Designing a nanobody against CutA1

The nanobody covers a mostly helical patch near the C-terminus of CutA1, a divalent ion tolerance protein from Methanobacteriaceae. The patch mixes nonpolar and acidic side chains and is bordered by strands and a loop. Nothing here has been assayed: structures and effects on binding are all model predictions.

Target sequence: MYSMVYITTSGGEESKKIAKTLLKEKLVACANIINNMESIYWWEGKLEEDVESILLVKTRSELVDKVIDKVREIHSYQTPCALEIQIKKGSPDYLAWLDDSLLK

Starting nanobody: EVQLQASGGGLVQPGGSLRLSCAASGITVSDYIMSWYRQAPGKQREVVATIAISGTTHYQDSVEGRFTISRDMAKNTVYLQMNSLKPEDTAVYFCNAFLDYKDDEHYWGQGTQVTVSS

Co-folded model of the target and the binder:
Amino acid sequence: MYSMVYITTSGGEESKKIAKTLLKEKLVACANIINNMESIYWWEGKLEEDVESILLVKTRSELVDKVIDKVREIHSYQTPCALEIQIKKGSPDYLAWLDDSLLK
Amino acid sequence: EVQLQASGGGLVQPGGSLRLSCAASGITVSDYIMSWYRQAPGKQREVVATIAISGTTHYQDSVEGRFTISRDMAKNTVYLQMNSLKPEDTAVYFCNAFLDYKDDEHYWGQGTQVTVSS
Repeated sequence: MYSMVYITTSGGEESKKIAKTLLKEKLVACANIINNMESIYWWEGKLEEDVESILLVKTRSELVDKVIDKVREIHSYQTPCALEIQIKKGSPDYLAWLDDSLLK
Repeated sequence: EVQLQASGGGLVQPGGSLRLSCAASGITVSDYIMSWYRQAPGKQREVVATIAISGTTHYQDSVEGRFTISRDMAKNTVYLQMNSLKPEDTAVYFCNAFLDYKDDEHYWGQGTQVTVSS
């Protein structure tokens, strides 16, 4: 089984730092970074707007807990967003590459 | 020079079985991600089965449980065992080797025709 982990960060430099750490440890096969993400949320009873970065990573579902633990360790936020999104289907050739890129 | 020689196609009735072979030279099959693709007339080529370098296998939903990809290191050959064949499995089947999902260097074999009909 394979999964994405949806991670939000303070900006592109943080996303790159986290992505490179996860890749070097072979906890994820690849990382996609989307900068200048508009974030809208409740803060102190008001709607707040902010600019953040999205970091999407792909990994084996069994590694997700290790990915989340590493994100919590190195993330600048005290309570970072790191959410598993399960992958129901993918092309066999891509999934084979993804699997070969990860810890055994 | 890398060569992938696919063979084993033929005409079978629905419910029948075939075993395709892909003999490789110029590469070692365990060093590459090895796949079987198929192409029906008027359709785009699609991947049906892949064996990762690790040996883990992956299948398209439509063939999972019916097809089995395997490799024989001593013969440097990749196989596709096709069971419970259906008319929609009719296609030219190709074997393929690659290393990276963005790599333009895919090695392709010649196709072998599989026809499933009454």

Numbering is sequential along each chain, without an antibody scheme. The helical patch includes target P92, D93, Y94, L95, A96, W97, D99 and D100. The binder's CDR2 runs along it, while CDR1 residue I33 meets target A96 and W97, and CDR3 reaches target D93, Y94 and W97. In the framework, Y37 hydrogen-bonds to target D93, V47 rests against target P92 and D93, and D61 forms a salt bridge with target K89. All edits are to the binder, and each candidate is compared with the parent sequence, the best design up to that point.

T50N gets a predicted call of far worse. In CDR2, T50 sits against target P92, D93 and A96 and hydrogen-bonds to the D93 backbone. With asparagine, the model cannot place the binder reliably. Threonine's compact pairing of a methyl and a hydroxyl probably suits this site better than a longer amide.

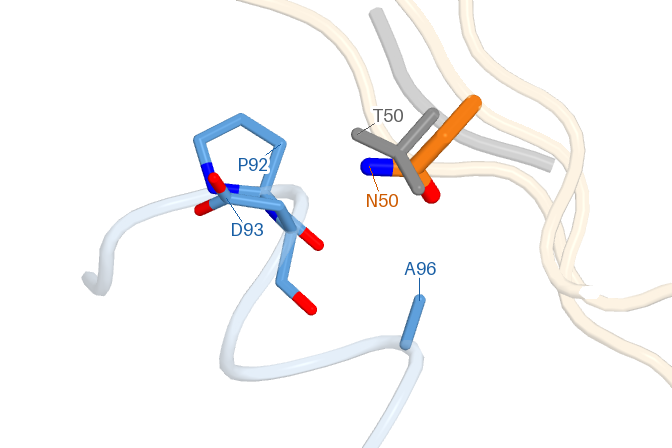
T50N beside target P92, D93 and A96, with the old side chain gray, the new one orange and target residues blue. In every panel, a dashed line is a polar contact in that particular model; the text counts only contacts that most of the models share.

I53P renders the modelled binder far less sticky toward the target. I53, in CDR2, touches target D100 and hydrogen-bonds to it through the backbone. Proline has no backbone NH to donate and restricts the loop's shape, either of which could explain why no dependable complex emerges.

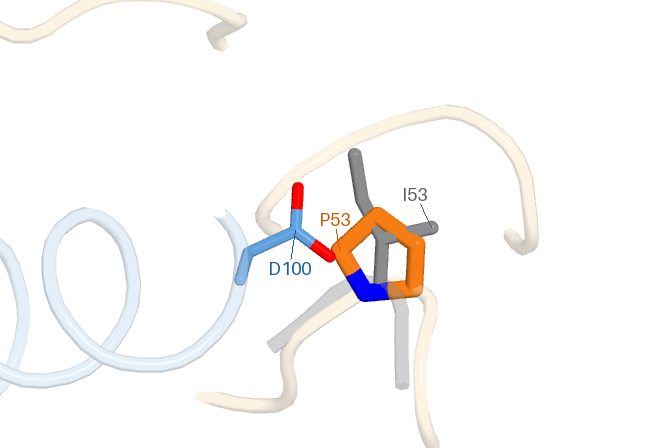
I53P beside target D100.

Next to the parent sequence, the T50Y variant is predicted to bind far worse. Its placement is uncertain, so new contacts cannot be read. Tyrosine keeps a hydroxyl, but on a ring probably too large for threonine's space against target P92, D93 and A96.

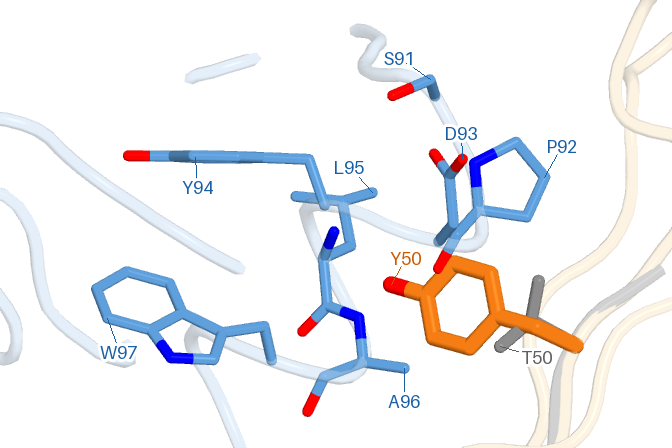
T50Y overlaid on the parent pose, with target S91 through W97.

Y101F leaves predicted affinity about as it is. Either ring at this CDR3 position lies against target Y94 and W97, so the hydroxyl seems to contribute little. The parent keeps tyrosine.

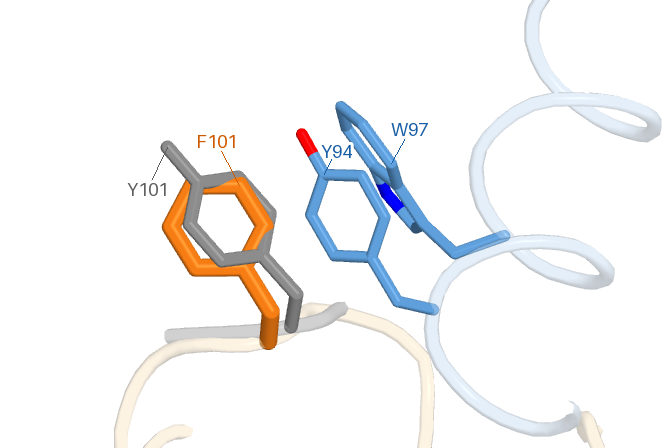
Y101F beside target Y94 and W97.

With F98W in place, the binder is expected to underperform the parent. F98, in CDR3, rests against target D93, and tryptophan keeps that contact while also reaching target W97. The contacts do not explain the loss, though the larger ring may fit awkwardly.

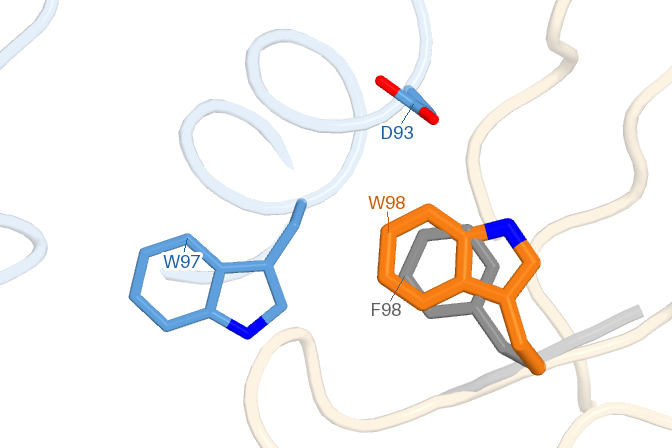
F98W beside target D93 and W97.

For Y101P+H106Q, the computed call is better, and this candidate becomes the parent sequence. Proline meets target Y94 and W97 just as tyrosine does, and CDR3 position 106 has no lasting target contact before or after. Proline might stiffen the loop usefully, but the contacts give no explanation and neither edit can be credited alone.

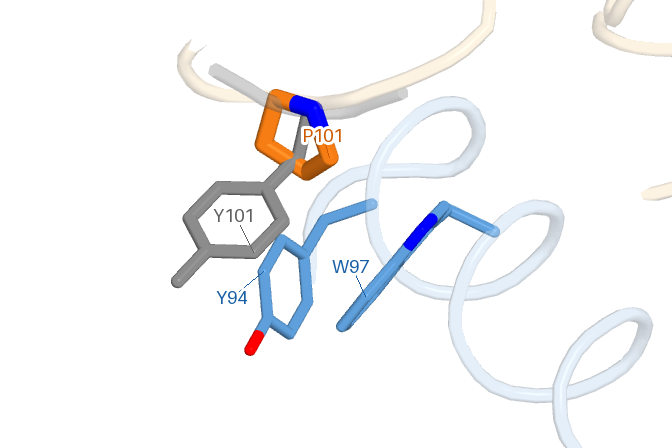
Y101P beside target Y94 and W97.

T50W+H58V makes the binder far less sticky in the model, with no trustworthy placement. The pair puts a bulky ring at position 50 and shortens CDR2 residue H58, which spans target Y2, P92, L95 and A96. The earlier results at 50 make tryptophan a likely cause, leaving valine's own effect unknown.

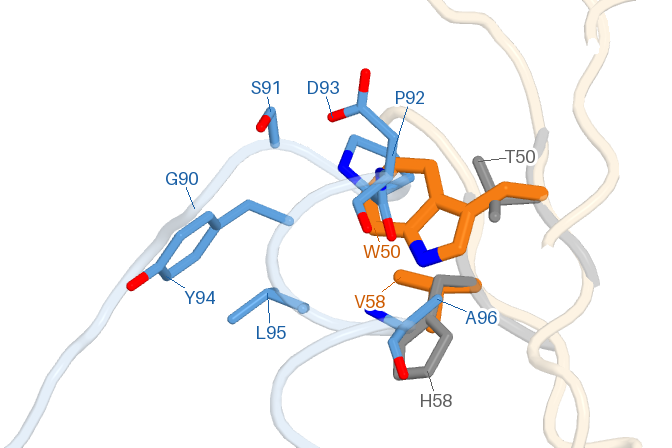
T50W+H58V overlaid on the parent pose, with target G90 through A96.

The H58F variant is predicted to bind better than the parent and replaces it. Phenylalanine keeps histidine's contacts with target Y2, P92, L95 and A96 and extends to D99. This patch is largely nonpolar, so a hydrophobic ring plausibly covers it better than the more polar imidazole.

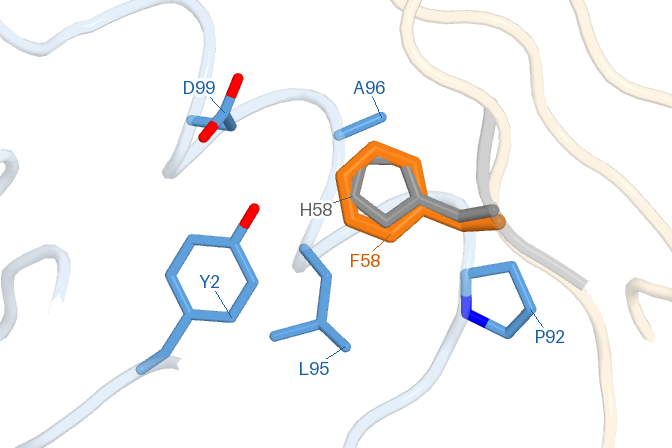
H58F beside target Y2, P92, L95, A96 and D99.

F58E weakens predicted affinity. Glutamate hydrogen-bonds to target Y2 and still touches P92 and L95, but loses A96 and D99. Binder T56 gains a hydrogen bond and closer contact with target D99. These polar gains apparently do not repay losing the ring and bringing a negative charge near an acidic helix.

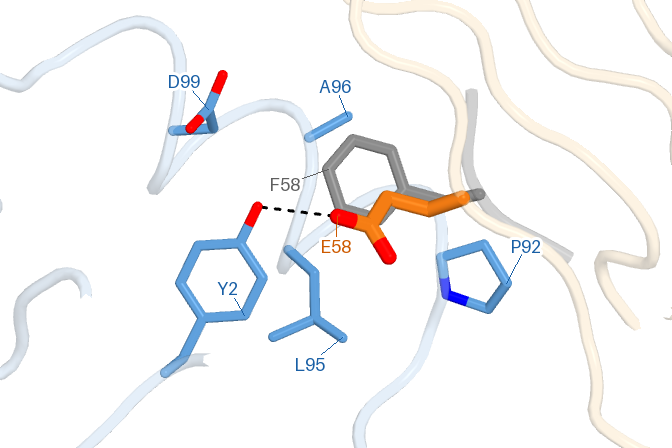
F58E beside target Y2, P92, L95, A96 and D99.

With T56K+D100N+K102R, the modelled binder outbinds the parent, and all three edits carry forward. In CDR2, T56 only grazes target D99 at this stage, whereas lysine forms a salt bridge with it. The binder's CDR3 positions 100 and 102 previously make no lasting contact. Now N100 brushes target W97, and R102 brushes target C30, N32 and W97. The salt bridge is an attractive explanation, but removing a negative charge from the binder may also help, and the effects are not separated.

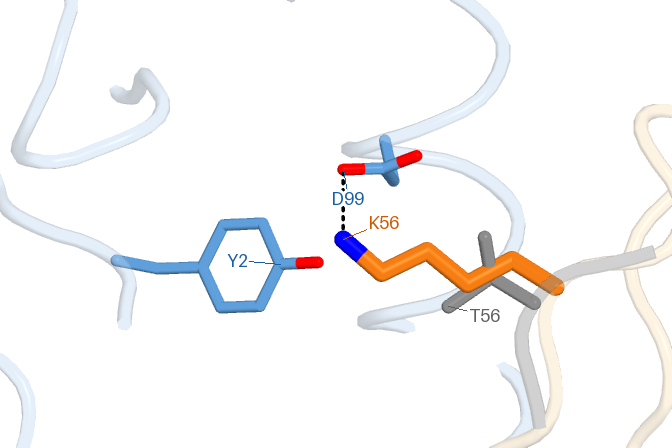
T56K beside target Y2 and D99.

F58K draws a predicted call of worse. Lysine hydrogen-bonds to target Y2 and lies along P92, L95 and A96, but loses the ring's contact with D99. Since both charges fare worse here, the site probably favors a broad nonpolar face over a flexible charged chain.

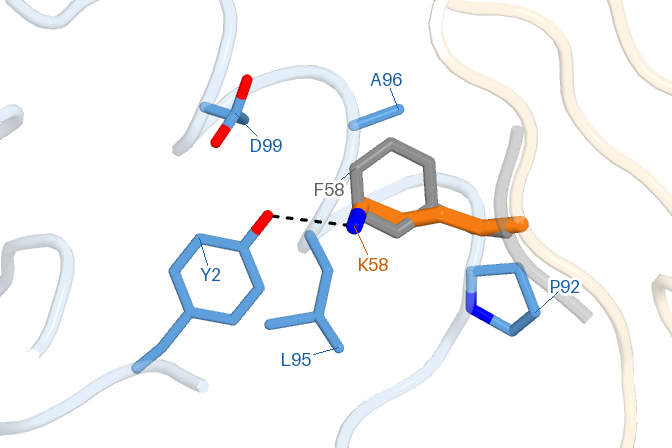
F58K beside target Y2, P92, L95, A96 and D99.

S30G+P101Y leaves the modelled binder no more or less sticky, and the parent stands. CDR1 position 30 has no persistent target contact either way, and the restored tyrosine meets target Y94 and W97 as proline does. Unless the edits offset each other, proline is not essential, which cautions against crediting it for the earlier gain.

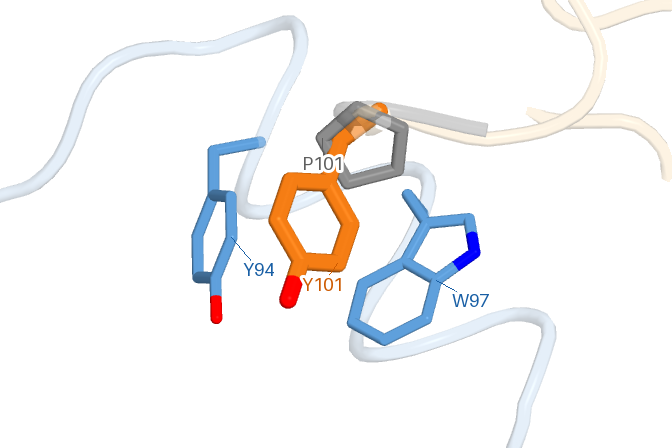
P101Y beside target Y94 and W97.

Compared with the parent, A52E+F58Y+P101A is predicted to bind far worse, with no reliable bound arrangement. In CDR2, A52 sits directly against target A96, and glutamate would add bulk and negative charge near target D99 and D100. That is a plausible cause, although the added hydroxyl at 58 and the reduced side chain at 101 cannot be cleared.

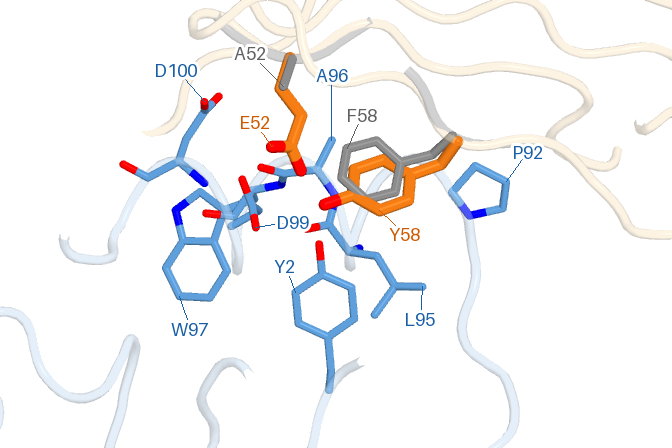
F58Y and A52E overlaid on the parent pose, with target Y2, P92, L95, A96, W97, D99 and D100.

F58W+P101V+R102Y leaves computed affinity essentially unchanged and is not carried forward. Tryptophan keeps target P92, L95, A96 and D99 but loses Y2, while valine retains target Y94 and W97. Y102 settles against target C30 and W97, which arginine only brushes, and binder N100 gains a hydrogen bond to target W97. These positions seem to accept other hydrophobic shapes, though gains and losses may cancel.

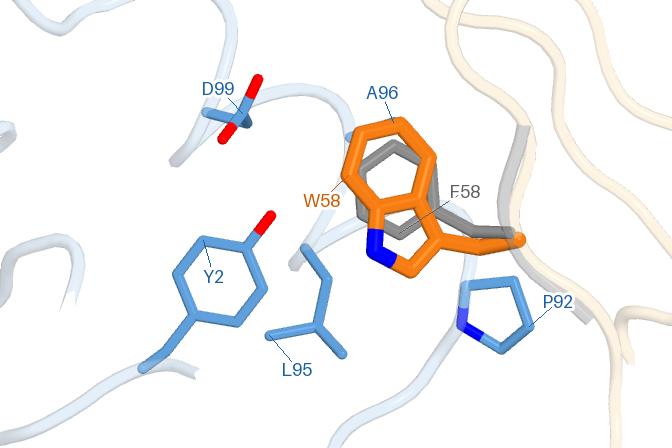
F58W beside target Y2, P92, L95, A96 and D99.

With A52I+F98K in place, the binder is expected to fall far short of the parent, and its position becomes uncertain. Isoleucine may crowd target A96, while lysine removes a ring that in this parent touches both target D93 and W97. Either edit could be responsible.

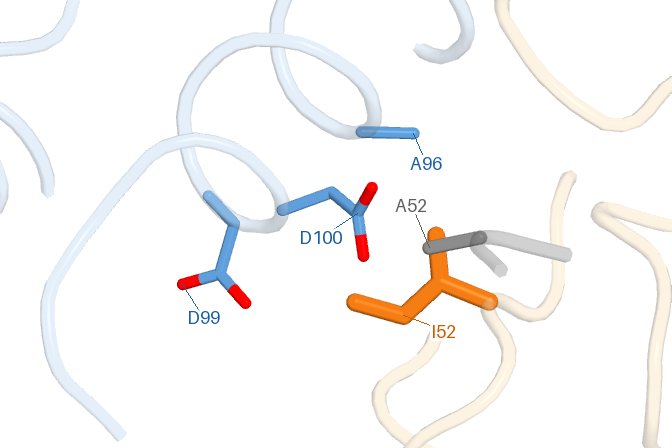
A52I beside target A96, D99 and D100.

The predicted call on K56T+T57A+P101Y is worse. Threonine gives up the salt bridge to target D99 and retains only a glancing contact. CDR2 position 57 makes no stable target contact either way, and position 101 keeps target Y94 and W97. Because P101Y appears harmless alongside S30G, the lost salt bridge is the likeliest cause, though T57A could affect the loop indirectly.

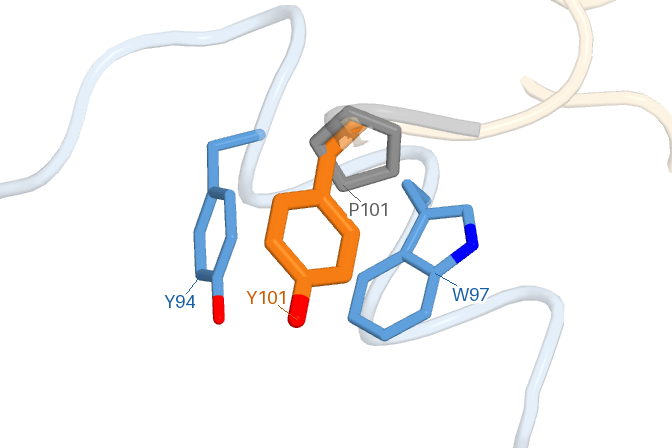
P101Y beside target Y94 and W97.

A52V renders the binder far less sticky in the prediction, and no convincing complex forms. This edit isolates position 52, where just two extra methyl groups are enough to upset the model. Alanine probably fits so closely against target A96 that any larger side chain holds CDR2 off the helix.

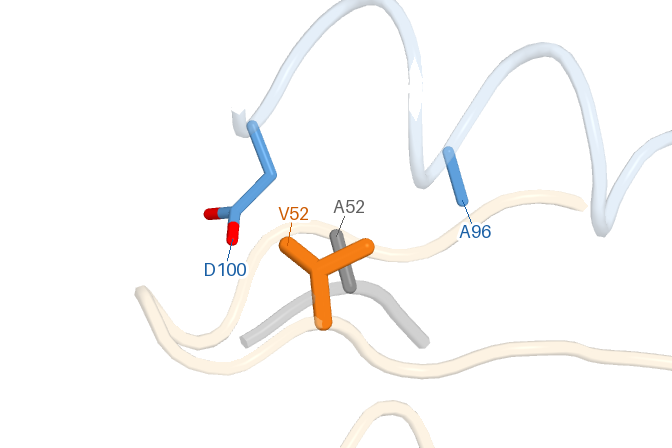
A52V beside target A96 and D100.

Against the parent, A52H+L99M is computed to bind far worse, again without a dependable placement. Binder L99, in CDR3, only skims target W97, whereas histidine puts a ring where alanine meets target A96. Crowding at 52 fits every substitution tried there, although a contribution from methionine is not excluded.

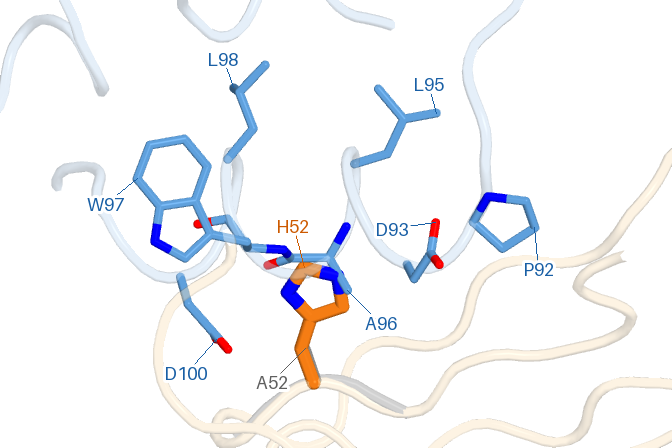
A52H overlaid on the parent pose, with target P92, D93, L95, A96, W97, L98 and D100.

The best design overall carries T56K+H58F+D100N+Y101P+K102R+H106Q. It is predicted to bind far better than the starting nanobody, and its interface is modelled with confidence.

Final nanobody: EVQLQASGGGLVQPGGSLRLSCAASGITVSDYIMSWYRQAPGKQREVVATIAISGKTFYQDSVEGRFTISRDMAKNTVYLQMNSLKPEDTAVYFCNAFLNPRDDEQYWGQGTQVTVSS

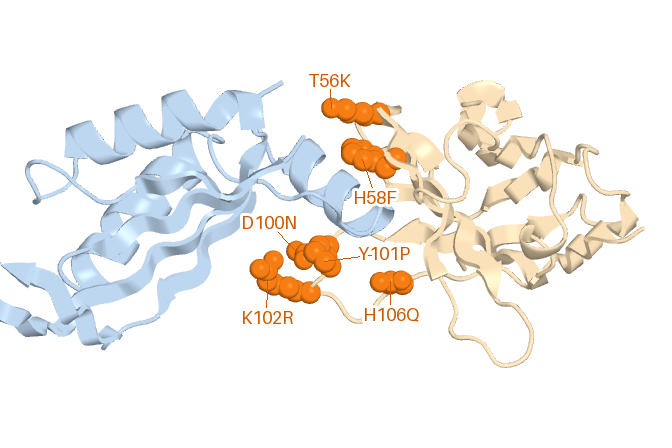
The whole final complex, with the target pale blue, the binder pale orange and side chains that differ from the start as orange spheres.

Against this target, the predictions favor a binder whose CDR2 lies close along the helix. That means threonine at 50, alanine at 52 and a backbone at 53 that can hydrogen-bond to target D100. They favor a hydrophobic ring at 58 over target Y2, P92, L95 and A96, with phenylalanine the best supported. Lysine at 56, paired with target D99, is also favored, though the evidence comes from combined edits. In CDR3, phenylalanine is preferred to tryptophan at 98, while 101 accepts several ring-shaped or nonpolar side chains against target Y94 and W97. Binder I33, Y37, V47, S54 and D61 also carry the modelled interface but remain untested by edits. The predictions argue against larger side chains at 50 or 52, proline at 53 and either charge at 58.